The binder covered a largely nonpolar patch on two helices of the archaeal DNA/RNA-binding protein Alba, bordered by lysine-bearing loops. All structures and binding outcomes described here were computed, and none was measured.

Target: MSKTLPETEIDDGFEDEEPAPNIVRIGKKPTMNYVVACVTLFNTGVPDVMVRARGQSINKAVETVEMLRRAFFKNVQIHLVNIGTEEVQREDGSIASLSTIEITLGN

Starting minibinder, 73 residues: DNNMSKEEILKEMRKIQKKKQELEQKMIEIYNIMQNDELSDEEEKKKNKEMEKLMKEHIELTEEYNKLERMLQ

Folding the sequences together gives this model.
């Protein structure tokens, strides 16, 4: 199998969600990776970027948004903060309930 | 009526913005490499360290820019 095209950070991990190129899902990488991901998306001209995180990654989502505003886009607006809960299955088959956050940023 | 005129402040702010743009391009290039290429764990660590250095420099320049901006009011 040839991997000639890069995979984006857009992830279908949420079963019923459509792929959305303007979503940055916070994972294990350092915060600045996600900051640069947001910068990259805004540079393509999208009007909004959503930063999405769950569980322990929620702190990193807040850091990402704050660093983005301080260092790159001083006038970026937070249009919406949406919080919720999601159930995920661990490797051992047990179920965990994780808090979620979605932060929608406008240019 | 410090030691810099308004013209000198604005010129310095423009220099800082140009330097920030150069750092941003480098960070975007590293991000794209990390997204597009399969990297060993060692290579990924090196790229993350380089990214961290660039971000720190960018933040310092942003702080300097903001200081100059306040001098203009």
């Amino acid at each position: 199998m040839s991997k000639t095209l890069p995979e984006t950070e857009i992830d279908d991990g949420f079963e019923d969600e459509e792929p959305a190129p303007n979503i940055v899902r916070i994972g294990k990488k350092p915060t600045m990776n996600y900051v640069v991901a947001c910068v990259t998306l805004f540079n393509t001209g999208v009007p909004d970027v959503m930063v999405r995180a769950r569980g322990q990654s929620i702190n990193k989502a807040v850091e990402t948004v704050e660093m983005l505003r301080r260092a790159f886009f001083k006038n970026v607006q937070i249009h919406l903060v949406n919080i919720g809960t999601e159930e995920v299955q661990r490797e051992d088959g047990s179920i965990a309930s994780l808090s979620t956050i979605e932060i929608t940023l406008g240019n | 009526d410090n030691n810099m005129s308004k013209e000198e402040i604005l010129k310095e702010m423009r220099k800082i913005q140009k330097k920030k743009q150069e750092l941003e391009q480098k960070m975007i290039e590293i991000y794209n490499i990390m997204q597009n290429d399969e990297l060993s764990d060692e290579e990924e660590k090196k790229k993350n360290k380089e990214m961290e250095k660039l971000m720190k420099e960018h933040i310092e320049l942003t702080e300097e820019y903001n200081k100059l901006e306040r001098m203009l009011q």

Binder helix 1 laid Met27 and Tyr31 around the target's Val36, while helix 2 brought Met55 and His58 against its Phe72. This design served as the first lead.

## Design 1

E38L+E44Q in the binder was predicted to weaken binding. Loop residue Glu38 had made no lasting contact, and Glu44 only grazed the target's Lys29. Losing negative charge near that lysine may have hurt, but the mutant could not be placed reliably.

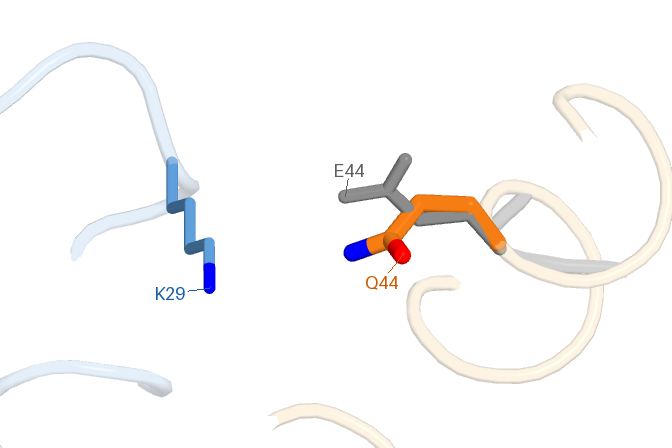
E44Q near Lys29, with the old side chain gray, the new one orange and target residues blue. These views use one predicted model apiece and draw its polar contacts as dashes; a bond that most other predictions lack is treated as absent in the text.

## Design 2

N48D+H58T produced much tighter predicted binding. On helix 2, Asp48 kept the contact with the target's Pro30. The smaller Thr58 touched Ala71 but no longer Phe72, and binder Ile59 reached Arg70. A closer fit was one possible explanation. This design became the current lead.

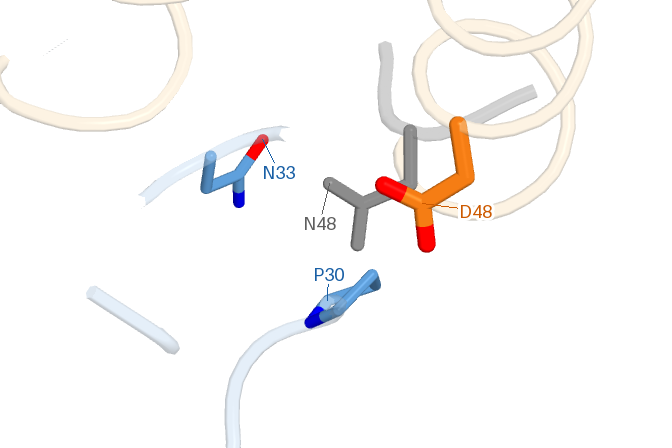
N48D beside the target's Pro30 and Asn33.

## Design 3

With E24M+T62S, recognition of the target was predicted to improve. Met24 gave up glutamate's hydrogen bond to Asn43 but offered Val39 and Phe72 an uncharged, oily neighbor. Ser62 hydrogen-bonded to the target backbone at both Arg70 and Ala71, where threonine had reached only Ala71. Both mutations were kept.

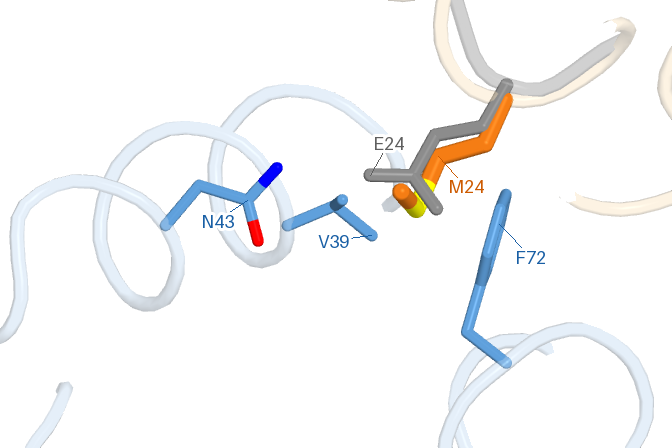
E24M among the target's Val39, Asn43 and Phe72.

## Design 4

The mutant Q35N+M55V was classed as strongly affinity-reducing in the prediction. Binder position 35 skimmed Lys29 before and after. Met55, however, had stretched across the target's Met32, Val35, Met67 and Phe72, whereas valine reached only Met32, probably leaving the hydrophobic center underfilled.

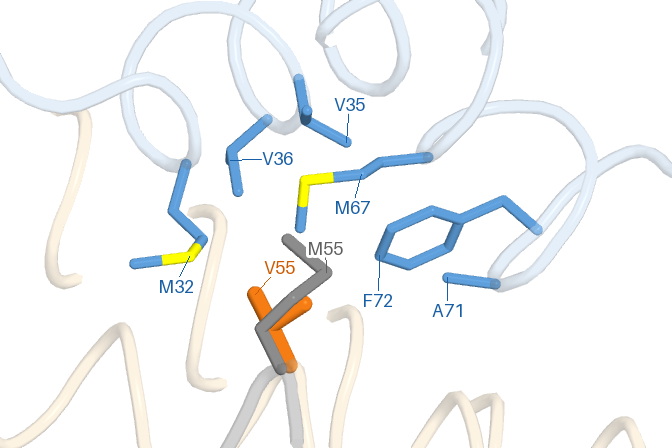
M55V facing the target's Met32, Val35, Met67 and Phe72.

## Design 5

M34Q+E44D was predicted to bind more tightly than the current lead. Met34 had only brushed the target's Asn33, whereas Gln34 hydrogen-bonded to it. Asp44 formed a salt bridge with Lys29 that glutamate had not held. Either pairing could have helped this polar edge, and both were carried forward.

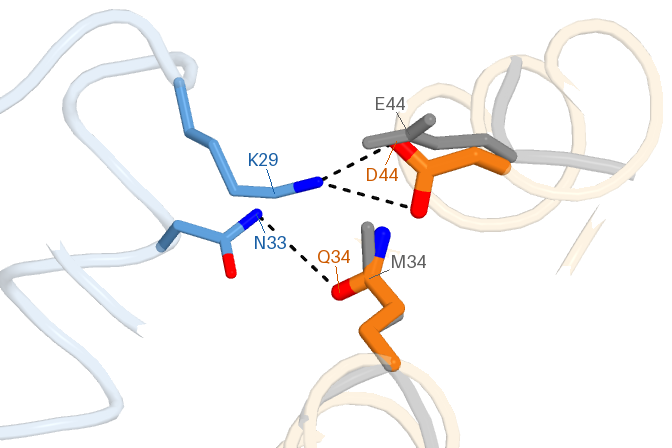
M34Q and E44D with the target's Asn33 and Lys29.

## Design 6

Introducing Y31E+S62W gave much looser predicted binding, with no dependable model of the complex. Tyr31 had covered the target's Val36 and Ala37, a poor setting for a carboxylate. Tryptophan also removed Ser62's backbone-binding hydroxyl and added considerable bulk.

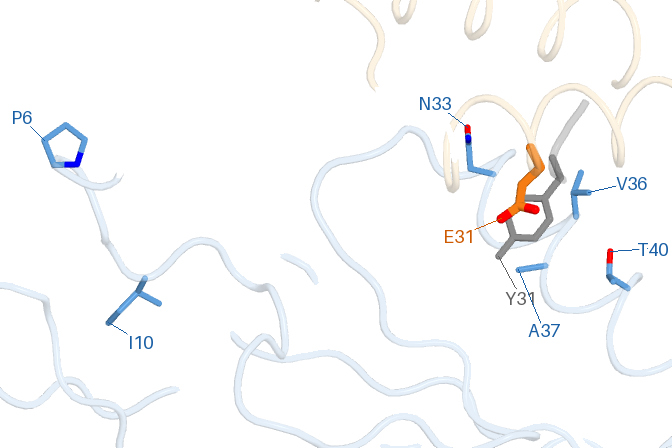
Y31E near the target's Val36, Ala37 and Thr40.

## Design 7

E52P+N66Y was predicted to weaken binding greatly. Pro52 still touched the target's Met32, but proline lacks a backbone amide hydrogen and may have distorted helix 2. Tyr66 merely leaned on Lys74, to which Asn66 had hydrogen-bonded.

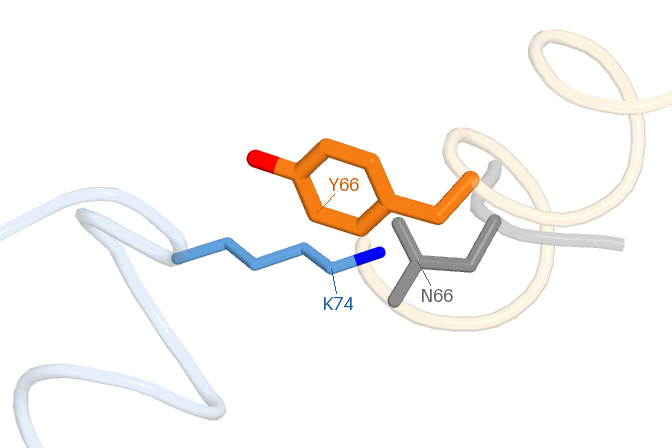
N66Y beside the target's Lys74.

## Design 8

The result of K20E+M24R+I59Q was much weaker predicted binding and an uncertain binder position. Met24 had rested on the target's Val39 and Phe72, and Ile59 on Ala71, which Lys20 grazed. Making both nonpolar contacts polar may have been costly, though the charge reversal at 20 could also have contributed.

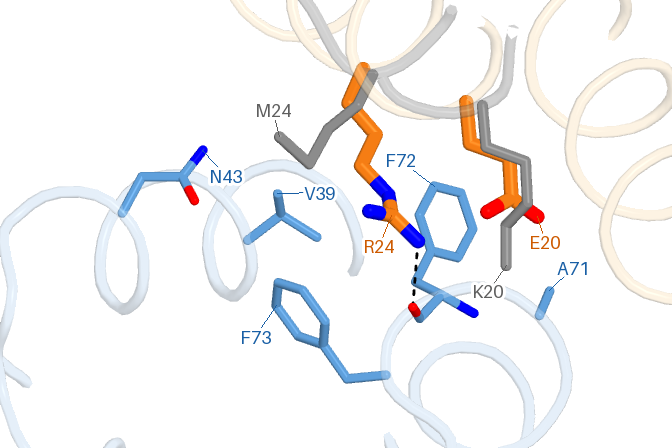
M24R and K20E near the target's Val39, Ala71 and Phe72.

## Design 9

With Y31I+E52Y+I59A, predicted recognition deteriorated sharply. The mutations removed the ring over the target's Val36 and Ala37, added bulk beside Met32 and shortened the side chain meeting Ala71. Any might have spoiled the fit, but no trustworthy arrangement emerged to distinguish them.

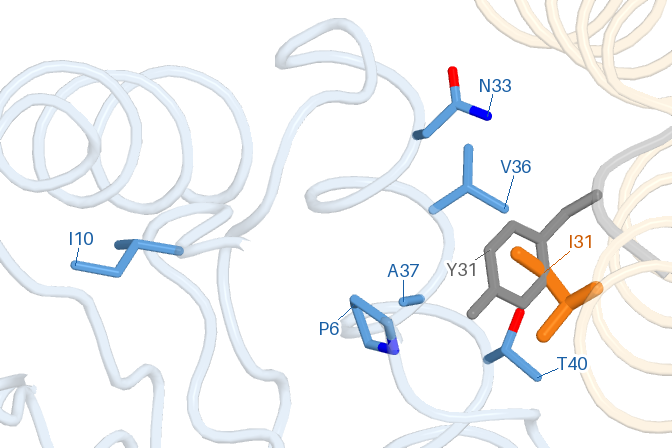
Y31I near the target's Val36, Ala37 and Thr40.

## Design 10

M27F+E52L+E63Y ranked as strongly affinity-reducing in the model, which could not settle on a complex. Flexible Met27 had fitted against the target's Val36 and Phe72, where a rigid ring might not. Glu52, beside Met32, lost its charge, and tyrosine could not reproduce Glu63's salt bridge to Arg70.

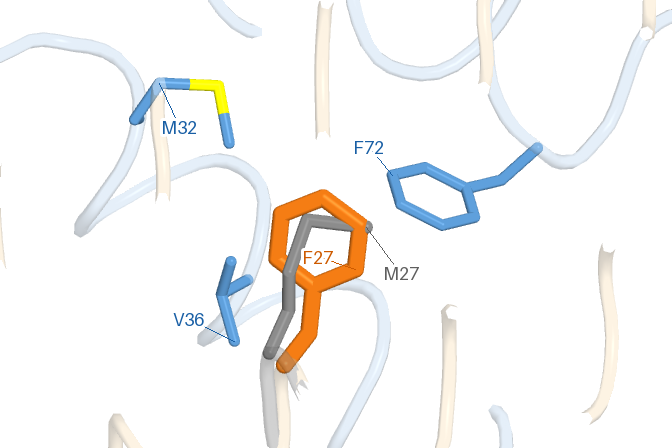
M27F among the target's Met32, Val36 and Phe72.

## Design 11

M24K+Q35E was predicted to bind about as well as the current lead, which was retained. Lys24 preserved the contacts with the target's Val39 and Phe72, presumably through its hydrocarbon stem, so positive charge alone was unlikely to explain design 8. Glu35 gained a salt bridge to Lys29 while binder Asp44 lost its own, apparently an even trade.

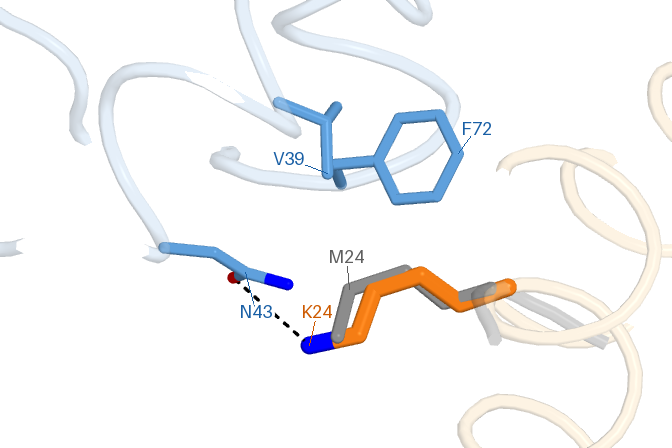
M24K beside the target's Val39, Asn43 and Phe72.

## Design 12

Introducing K20L+Q35M loosened predicted binding substantially. Lys20 had only just reached the target's Ala71, and Gln35 had no persistent partner. Neither hydrophobic replacement engaged the target, and the contacts did not explain so large a loss.

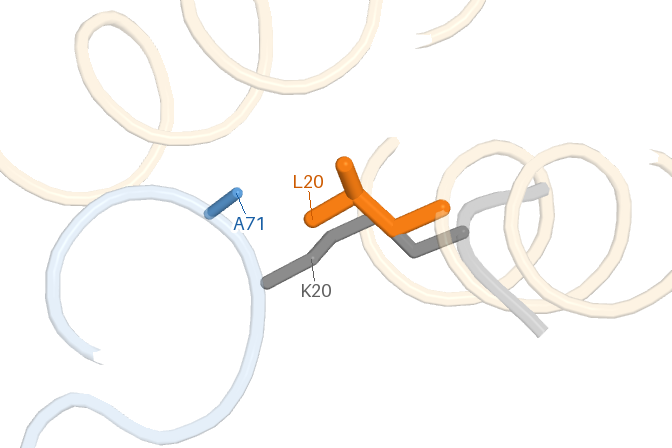
K20L near the target's Ala71.

## Design 13

M55N+S62M was predicted to weaken binding severely. Like valine earlier, Asn55 retained only the target's Met32. Met62 touched Arg70 and Ala71 without serine's hydrogen bonds. Binder Lys20 and Met27 gained contacts, but Glu52, Thr58 and Ile59 lost theirs, suggesting that helix 2 had shifted.

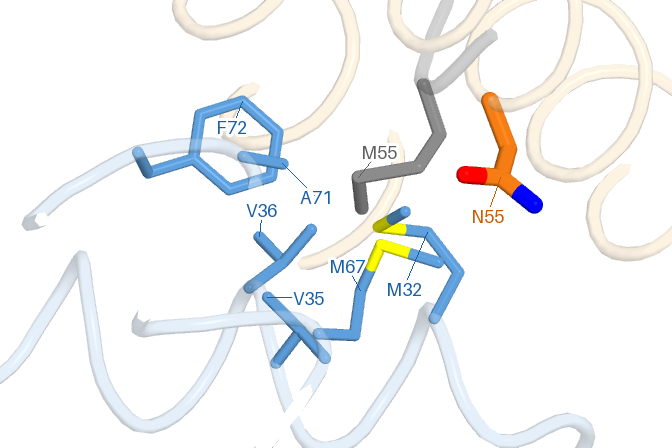
M55N facing the target's Met32, Val35, Met67 and Phe72.

## Design 14

Q34N+N36P yielded far weaker predicted binding. The shorter Asn34 lost the hydrogen bond to the target's Asn33, and binder Asp44 let go of Lys29. Position 36 held no contact in either form, but proline may have disturbed the end of helix 1.

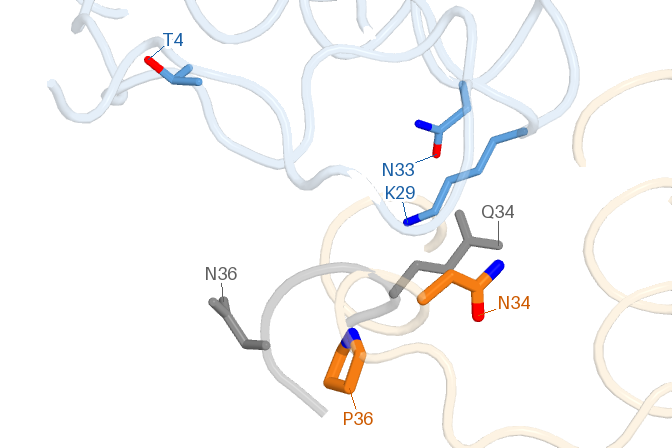
Q34N and N36P near the target's Lys29 and Asn33.

## Design 15

With M27R+Y31F+D48Q, recognition was predicted to deteriorate greatly, and the binding geometry was unresolved. Arginine put a charge where Met27 had met the target's Val36 and Phe72, a plausible penalty. Position 31 lost its hydroxyl, and position 48, beside Pro30, its negative charge.

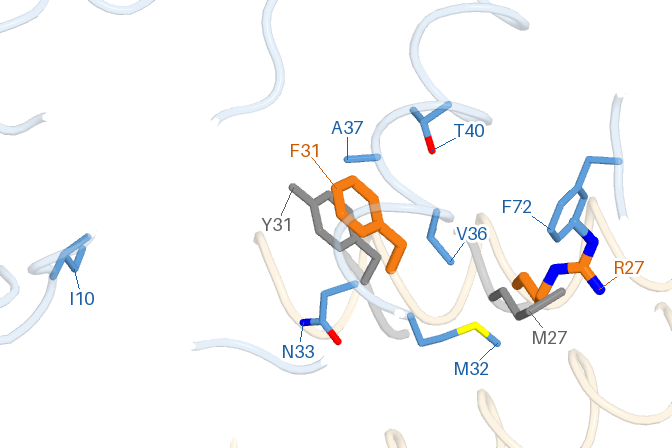
Y31F and M27R near the target's Val36, Ala37 and Phe72.

## Design 16

Q25E+Y31F+N36E was predicted to be roughly affinity-neutral and was not adopted. Neither glutamate engaged the target, although Gln25 had brushed Asn43. Phe31 covered Val36 and Ala37 and also reached Thr40. Tyrosine's hydroxyl thus seemed dispensable, pointing to the other mutations in design 15.

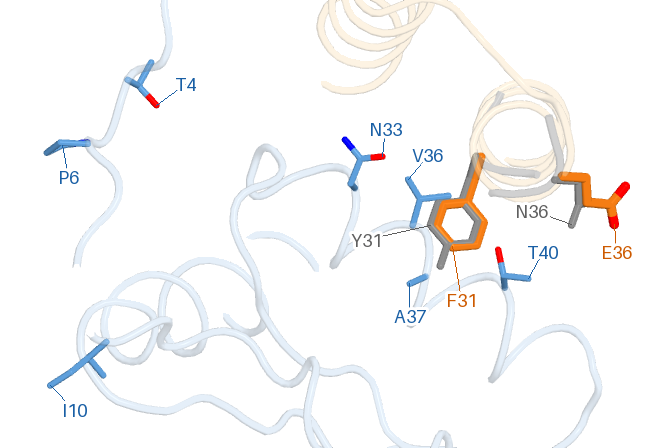
Y31F and N36E, with the target's Asn33, Val36, Ala37 and Thr40.

## Design 17

M27L+Y31H+M51I was predicted to bind more tightly than the current lead and replaced it. Leu27 kept the target's Val36 but released Phe72, His31 added Thr40 to tyrosine's contacts, and Ile51 kept Met32 while exchanging Val36 for Asn33. Binder Ile28 now reached Thr40 and Asn43, and Met55 reached Val36, although the Gln34 hydrogen bond and the Asp48 contact with Pro30 disappeared. The more compact side chains may together have let the helices settle closer.

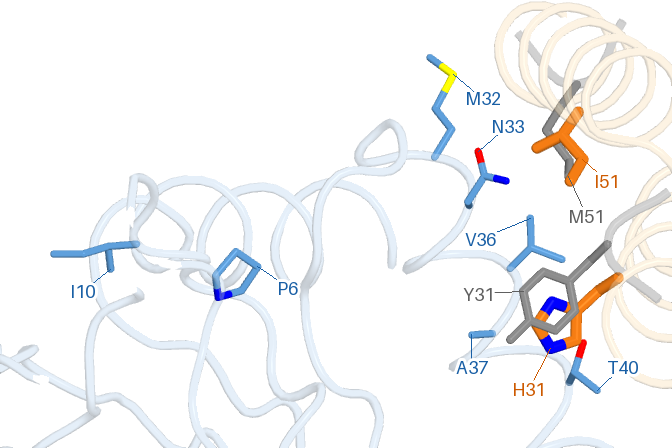
Y31H and M51I near the target's Met32, Asn33, Val36 and Thr40.

## What the target asks of a binder

Design 17 was the best overall, with a confidently modelled interface and far better predicted binding than the start. It carried E24M+M27L+Y31H+M34Q+E44D+N48D+M51I+H58T+T62S.

Final sequence: DNNMSKEEILKEMRKIQKKKQELMQKLIEIHNIQQNDELSDEEDKKKDKEIEKLMKETIELSEEYNKLERMLQ

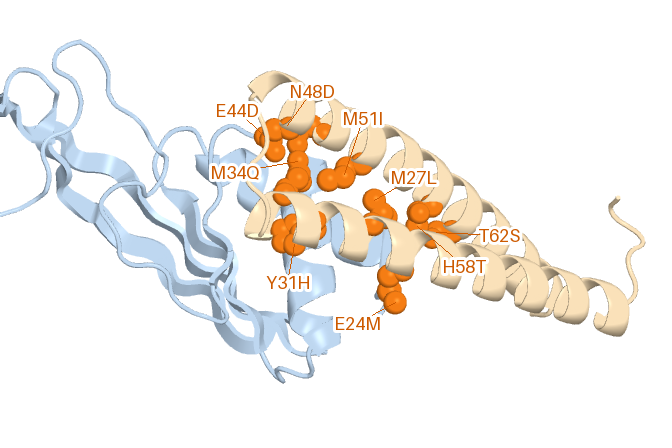
The final complex, with the target pale blue, the binder pale orange and side chains that differ from the start as orange spheres.

Because mutations always came in groups, preferences at single positions remained inferences. The predictions favored a long, flexible hydrophobic residue at binder position 55, spanning the target's Met32, Val35, Val36, Met67 and Phe72. Around it they favored aliphatic side chains at 27, 28, 51 and 59, a long hydrocarbon stem at 24, and a ring at 31 over Val36, Ala37 and Thr40. Small hydroxyl-bearing residues suited 58 and 62, with Ser62 bonding to the target backbone at Arg70 and Ala71.

At the rim, the models favored acidic binder residues: Asp44 and Asp48 for the target's Lys29, Glu63 for Arg70 and Glu69 for Lys74. They disfavored designs with a shortened residue 55, a bulky residue 62, charge at 27 or 31, proline within a helix, or new hydrophobic side chains that found no partner on the target.